Side-chain swaps in a nanobody against a stress-response A/B barrel protein

The site on this stress-response A/B barrel domain-containing protein from Verrucomicrobiota posed a mixed chemical problem. A helix, a loop and a strand placed greasy side chains among positive charges and exposed backbone, so a binder had to cover hydrocarbon while satisfying the polar groups beside it. The structures were predictions, and every outcome was computed from them rather than measured.

Target sequence: MVHHVVLFKLKPEVTPARIEEMMMNTRMQLLKIPEVLSIKCGKRIDPELPWPFFIAIDFESMDKFEIFREDPIQVKFMEEVIKPNTADSLSLDFEMDPGKDVRFS

Starting nanobody: QVQLQESGGGLVQPGGSLRLSCAASGSISSMYLVGWYRQAPGKQREQVATISGGGKIDYADSVKGRFTISRDNAKNTVYLQMNSLKPEDTAVYYCNAADMTGGGSVTKSWGQGTQVTVSS

Folding the sequences together gives this model.
């Protein structure tokens, strides 16, 4: 299982109310994409610290993540929700499969 | 996590109709998204029709005007009325629901699927 995490820096004009809209749009749009297993997103507790907003999405595999990345819904979401509101991003992909950490005998 | 069970699939002639049902083990009125997807052999699973928690309905272009999604919140059931069926509609049809599962995560649940076959 792949855990795709993106941290965002926001443009100065983005208010807490706008962040709530971004969270709702993230769920509502990206849940339509079949390869998405689950979504989590949130606001940083202290908004003065770096990276005040994050999105985390689970996929079955890297192949499923690549299909997601090219989905027209995802492309439109980036253009309409992310790009207008964010100044920077840090994308991190993690392997979350407990089976990889299990020793086989 | 919600359990989903599809029914109503079968063999039908081109131009025919079928009605699919998806019974949920929990309340569908509070879910972020519920709907129908399909997967033909050798193809990726694709959206057919969805209803959001706010009631917004979305259809794939290939089924618009022929398929109708609806729900009965009292029965926790989602329906797909499929009219004017074509051989291209042949697939396994899956029900899907997305809901909050704790810790702020929204997680999707799938049914086991029901086969729809449109014979030429």

Numbering ran sequentially along each chain, not by an antibody scheme. At the start, the binder's CDR1 lay against the target helix carrying Arg27, Met28, Leu31 and Lys32, while CDR3 ran along the strand from Leu37 to Lys40. All swaps were in the binder, and each variant was made from the running best, initially the starting design.

Introduced into the running best, p.Tyr32Leu+p.Thr107Val produced a large loss in predicted binding. Tyr32 in CDR1 had rested on target Arg27 and Met28, and Thr107 in CDR3 on Ser38. Both swaps removed a hydroxyl, and the first also gave up a broad ring. No reliable pose emerged, so the new contacts were unknown.

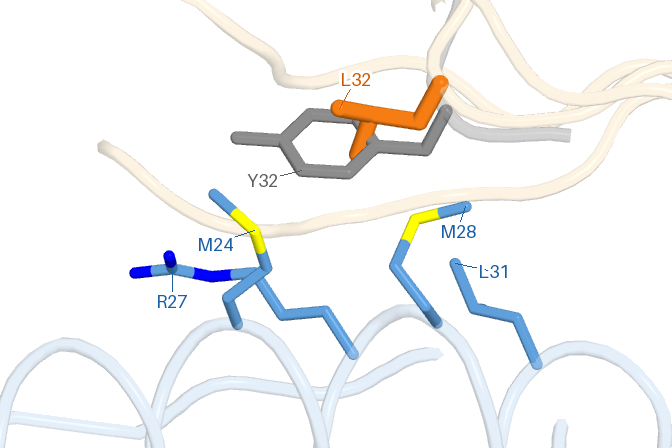
Close-up of p.Tyr32Leu near target Arg27, Met28 and Leu31, with the old side chain gray, the new one orange and target residues blue. Only one of the repeated predictions is pictured each time, with dashes for its possible hydrogen bonds; some don't hold up in repeat predictions, and the text doesn't count them.

Predicted affinity following p.Ile28Thr+p.Tyr32Leu decreased sharply against the running best. Binder Ile28 in CDR1 had made no lasting target contact, and the complex again could not be placed with confidence. Suspicion fell on the shared loss of the Tyr32 ring, although neither variant isolated it.

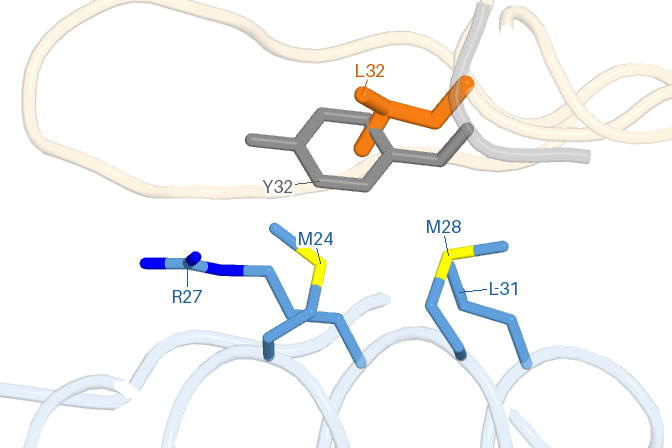
The p.Tyr32Leu swap beside target Met24, Arg27, Met28 and Leu31.

The p.Tyr32Trp+p.Leu33Val variant showed poorer predicted binding. Tryptophan kept target Arg27 and Met28 and also reached Met24 and Leu31, while the shorter Val33 still touched Leu31 and Lys32, as leucine had. However, binder Lys56 now lay near target Lys32. Repulsion between these positive charges may have outweighed the wider coverage of the helix.

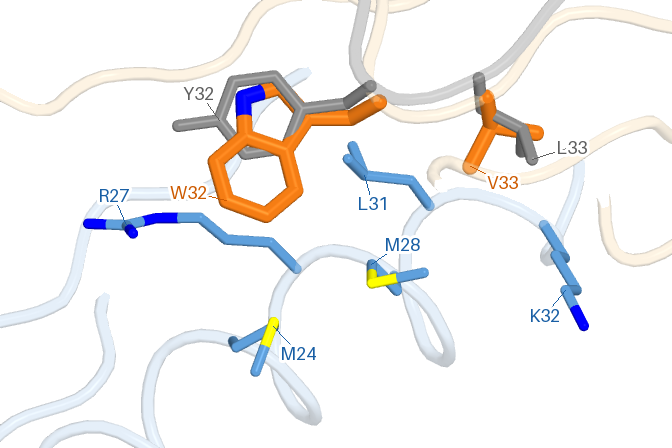
The p.Tyr32Trp+p.Leu33Val swaps with target Met24, Arg27, Met28, Leu31 and Lys32.

With p.Tyr32Trp+p.Asp58Trp, modelled affinity was greatly lowered relative to the running best. Asp58 in CDR2 had formed a salt bridge with target Lys32, which a bulky, neutral indole could not replace. No dependable pose remained. Since Trp32 had been accommodated in the previous variant, the lost charge pair was the likelier cause.

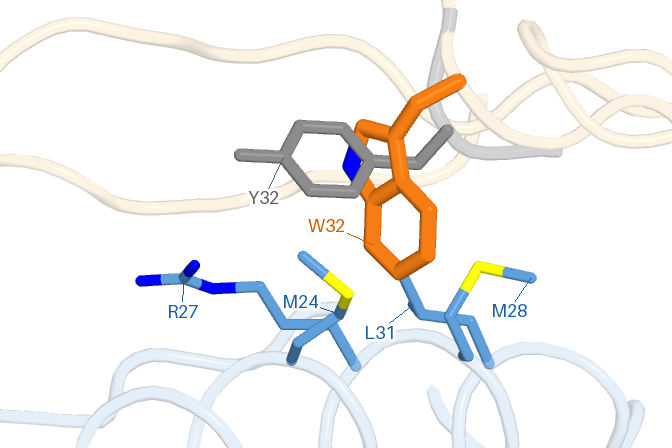
The p.Tyr32Trp swap beside target Met24, Arg27, Met28 and Leu31.

Variant p.Ser52Tyr+p.Asp58Leu gave a large loss in computed affinity. Ser52 in CDR2 had only grazed target Met28, and a ring there may have crowded the helix. Leucine at 58 again removed the acidic partner of target Lys32. The placement became uncertain, as with the other neutral replacement of Asp58.

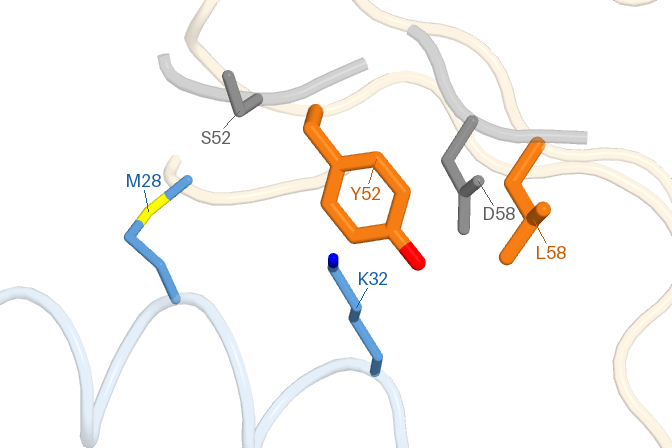
The p.Ser52Tyr+p.Asp58Leu swaps with target Met28 and Lys32.

The pair p.Ser52Tyr+p.Lys108Ile was expected to make binding much weaker. Lys108 in CDR3 had hydrogen-bonded to the backbone of target Leu31, Ile33 and Val36, lain against Leu31 and Val36, and paired its own backbone with Leu37. A lysine amine suits the carbonyls exposed where a helix ends, and isoleucine has no such donor. No credible pose was found, though Tyr52 may have shared the blame.

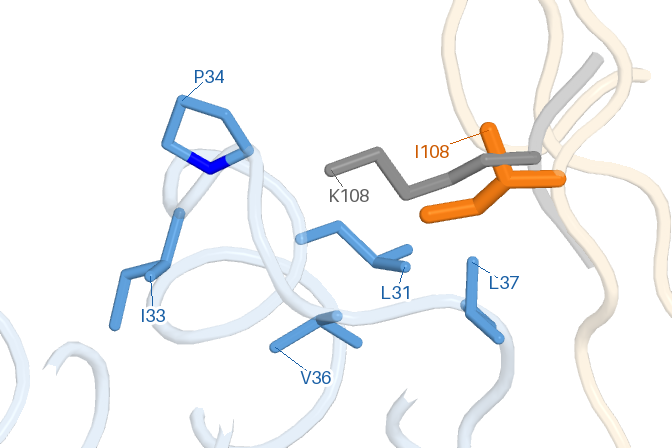
The p.Lys108Ile swap beside target Leu31, Ile33, Pro34, Val36 and Leu37.

In the running best, p.Tyr32Leu+p.Val34Leu produced a loss in predicted binding. Leu32 kept target Met28 but no longer reached Arg27, and binder position 34 in CDR1 made no steady contact with either side chain. Farther away, Thr107 left target Ser38, and Lys108 lost its backbone bond to Leu37. The grip appeared to loosen on both helix and strand.

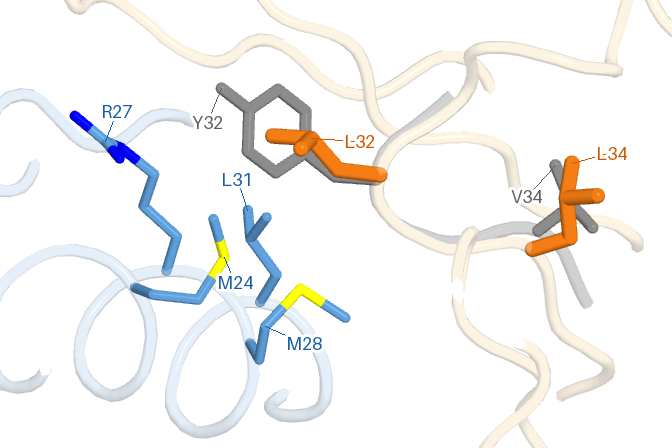
The p.Tyr32Leu+p.Val34Leu swaps with target Met24, Arg27, Met28 and Leu31.

Modelled affinity following p.Tyr32Leu+p.Gly103Leu decreased steeply. Gly103 in CDR3 had just brushed target Lys40, and leucine may have restricted a bend that glycine allowed. The ring over target Arg27 and Met28 was also gone, and without a trustworthy pose the two effects could not be separated.

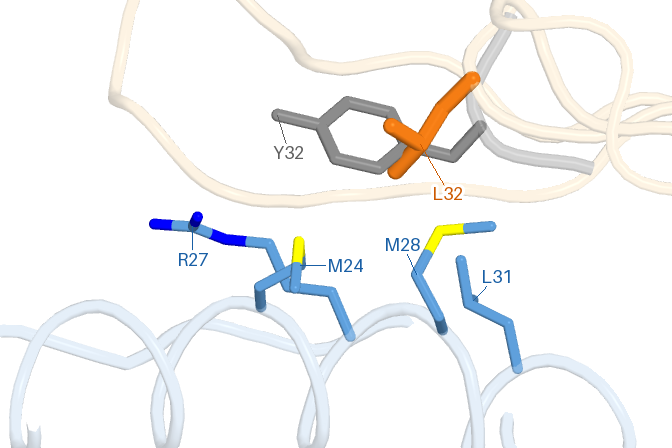
The p.Tyr32Leu swap near target Met24, Arg27, Met28 and Leu31.

The p.Ser105Leu+p.Lys108Ile variant showed far poorer predicted binding. Ser105 in CDR3 had lain against target Lys40, whose hydrocarbon stem could plausibly accept a leucine. Ile108, however, again lacked the amine for the target backbone, making it the stronger suspect. The binder found no convincing position.

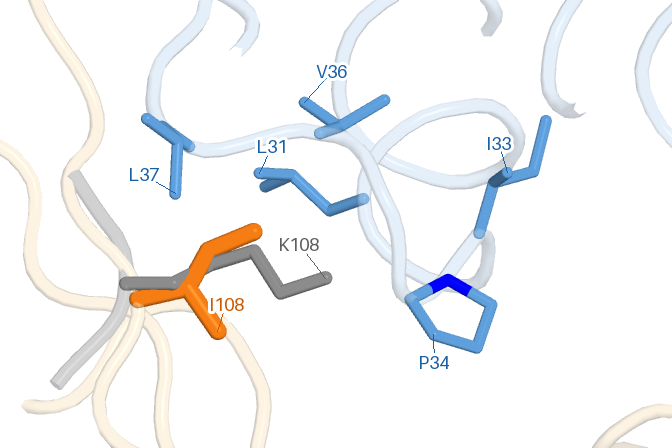
The p.Lys108Ile swap near target Leu31, Ile33, Val36 and Leu37.

With p.Thr107Val+p.Lys108Gln, computed affinity was greatly lowered. Valine kept the shape of threonine but not its hydroxyl, at the position facing target Ser38. Glutamine can donate hydrogen bonds, but it is shorter than lysine and uncharged. The absence of a reliable pose suggested that polarity alone was insufficient at 108, although Val107 had also appeared in an earlier large loss.

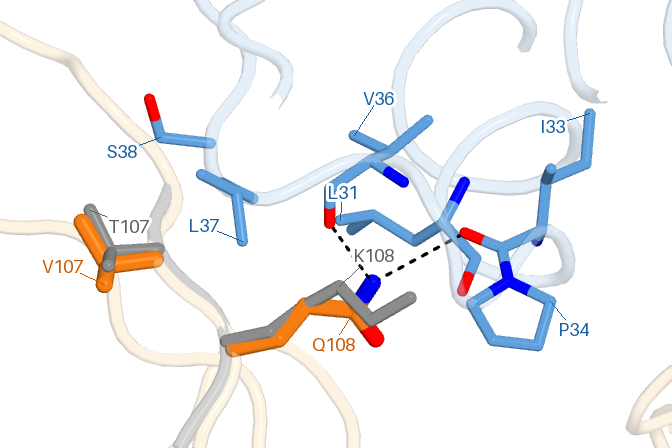
The p.Thr107Val+p.Lys108Gln swaps with target Leu31, Ile33, Val36, Leu37 and Ser38.

Variant p.Lys56Val+p.Val106Tyr gave a gain in predicted affinity. Tyr106 in CDR3 retained valine's contact with target Leu31 and its backbone bond to Ile39, and extended to Arg27, whose flat, charged end suits an aromatic ring. Binder Tyr32 now also touched Leu31, and Ser52 settled against Met28. Position 56 in CDR2 had no steady contact before or after, but removing its charge may have eased the approach to target Lys32. Either swap could have contributed, and both were carried into the new running best.

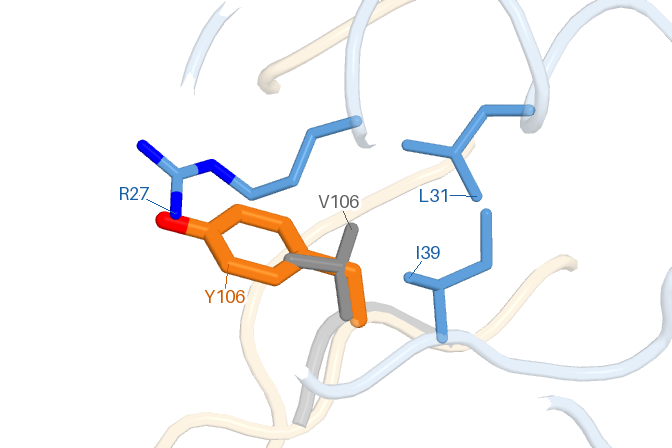
The p.Val106Tyr swap beside target Arg27, Leu31 and Ile39.

The pair p.Tyr32His+p.Ser105Gly was expected to make binding much weaker. In the running best, Tyr32 had hydrogen-bonded to target Arg27 and covered Arg27, Met28 and Leu31. The smaller, more polar histidine lost that bond and the Leu31 contact. Ser105 had skimmed target Ser38, Ile39 and Lys40, and glycine skimmed only the last two. Thinner packing and a floppier CDR3 were both possible causes.

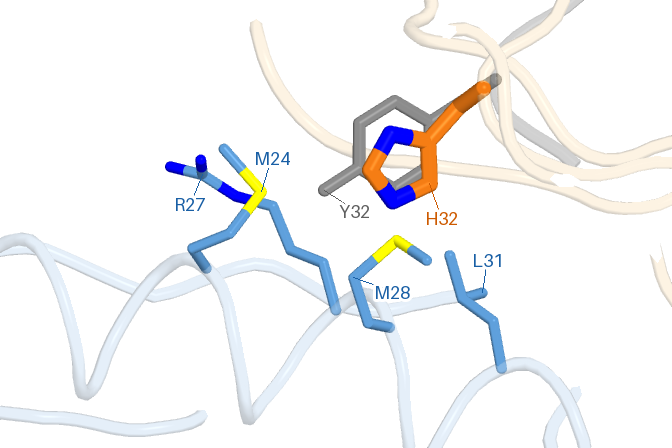
The p.Tyr32His swap beside target Met24, Arg27, Met28 and Leu31.

Introduced into the running best, p.Tyr32Gly+p.Tyr106Asn produced a large loss in predicted binding. Both tyrosines had lain on target Arg27 and Leu31. Glycine offered no side chain and asparagine only a short polar one, which probably left too little to cover the helix. No pose could be trusted.

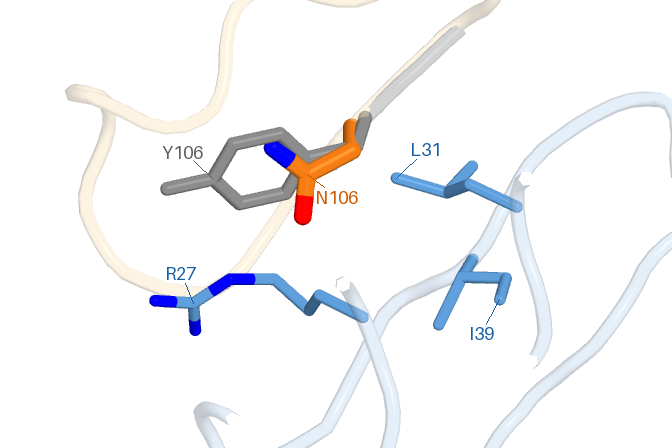
The p.Tyr106Asn swap with target Arg27, Leu31 and Ile39.

Computed affinity following p.Tyr106Arg+p.Lys108Glu decreased sharply. Glu108 made no steady contact, consistent with an acid being unwelcome among carbonyl oxygens. The binder shifted, and Arg106 left target Arg27 and Ile39 to take over part of the lysine's role, bonding to the backbone of Leu31 and Leu37 and lying against Leu31 and Val36. Binder Thr50 gained a hydrogen bond to target Lys32, and Asp61 a salt bridge with Lys76, but Tyr32 lost Met28 and framework Tyr37 lost its packing on Lys32 and Pro34. The rearrangement suggested that the end of the helix favored a positive donor.

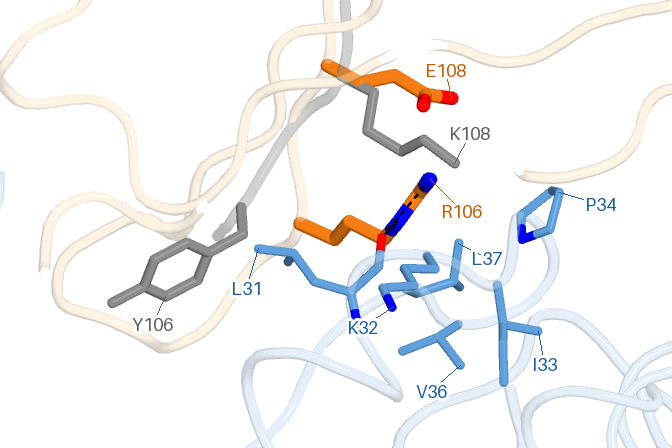
The p.Tyr106Arg+p.Lys108Glu swaps near target Leu31, Lys32, Val36 and Leu37, with the old binder laid onto the new pose.

The p.Tyr32Leu+p.Ser105Leu variant showed better predicted binding and became the running best. Leu105 rested on target Lys40, which serine had only skimmed, probably adding hydrophobic contact along its stem. Leu32 held Arg27 and Met28 but gave up Leu31 and the hydrogen bond to Arg27, while Lys108 lost its backbone bond to Leu37. Leucine at 32 had previously appeared only in losses, so its effect seemed to depend on context. Tyr106, now covering Arg27 and Leu31, may have made the ring at 32 dispensable.

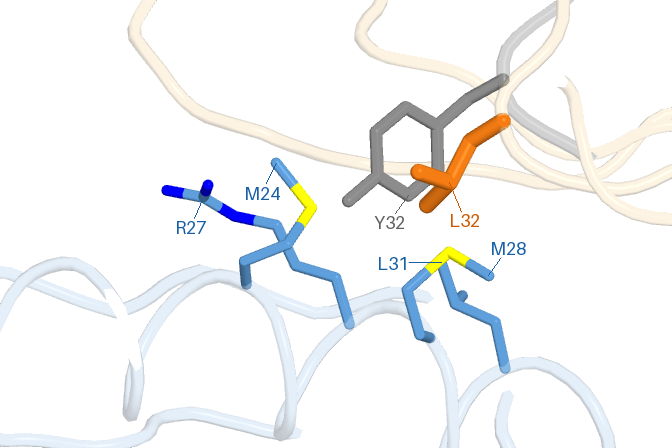
The p.Tyr32Leu swap with target Met24, Arg27, Met28 and Leu31.

With p.Ser52Asn+p.Tyr106Gly, modelled affinity was greatly lowered relative to the running best. Asparagine put a larger polar group where serine had lightly touched target Met28. Glycine removed the ring from Arg27 and Leu31 and may have loosened the backbone that paired with Ile39. No dependable pose remained, in keeping with the earlier losses when Tyr106 was replaced.

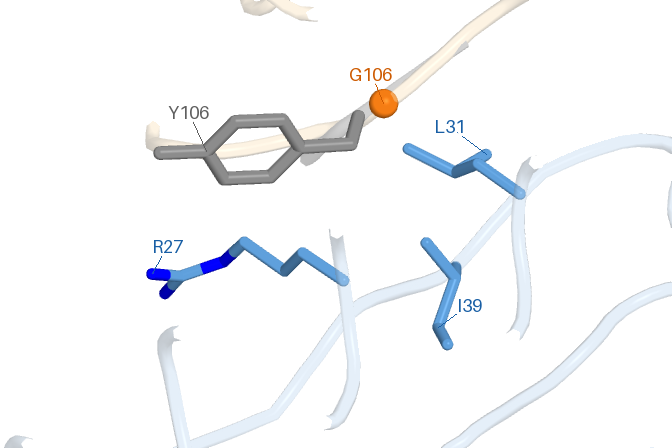
The p.Tyr106Gly swap beside target Arg27, Leu31 and Ile39.

Variant p.Gly53Asn+p.Met100Asp gave a gain in predicted affinity, and both swaps were kept. Neither position 53 in CDR2 nor position 100 in CDR3 touched the target steadily, before or after, so contacts did not explain the result. An added negative charge near a basic site, or a change in loop shape, remained conjecture.

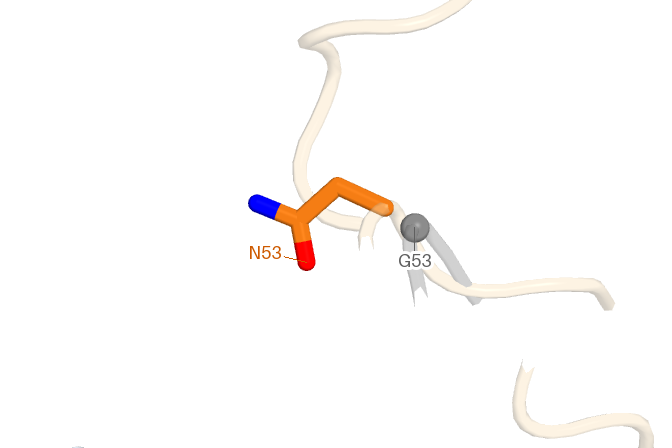
The p.Gly53Asn swap, with no target residue close enough to be drawn.

That variant was the best overall, with a confidently modelled interface and far better predicted binding than the start. It carried p.Tyr32Leu+p.Gly53Asn+p.Lys56Val+p.Met100Asp+p.Ser105Leu+p.Val106Tyr.

Final nanobody: QVQLQESGGGLVQPGGSLRLSCAASGSISSMLLVGWYRQAPGKQREQVATISNGGVIDYADSVKGRFTISRDNAKNTVYLQMNSLKPEDTAVYYCNAADDTGGGLYTKSWGQGTQVTVSS

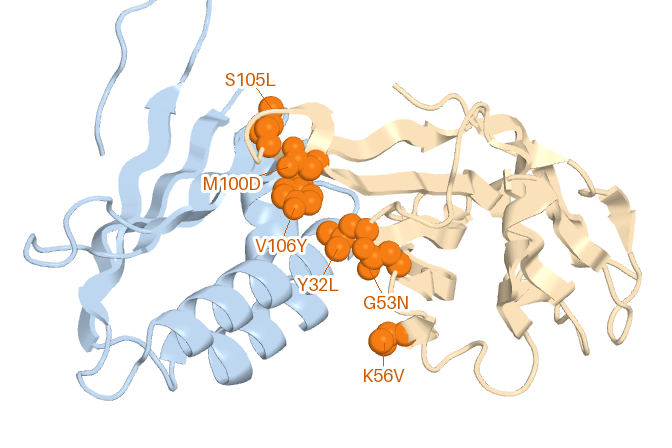
The whole final complex, with the target pale blue, the binder pale orange and side chains differing from the start as orange spheres.

Because swaps always came in pairs, the preferences of single positions remained inferences. The predictions favored lysine at binder 108 for the backbone of target Leu31, Ile33 and Val36, and aspartate at 58 for target Lys32. On the helix they favored tyrosine at 106 over Arg27 and Leu31, with its backbone paired to Ile39, and a sizeable hydrophobic side chain at 32, where leucine served in the company of Tyr106 and Leu105. That Leu105 covered target Lys40, and a small Ser52 fitted against Met28. Binder Leu33 and Ala98 completed the cover of Leu31, while the framework contributed Tyr37 on Lys32 and Pro34, Arg45 on Pro34 and Gln44 on Ile67.

The predictions argued against neutral or acidic replacements at 108, hydrophobic replacements at 58, tiny or polar side chains in place of the packing residues at 32 and 106, bulk at 52, and a positive charge close to target Lys32.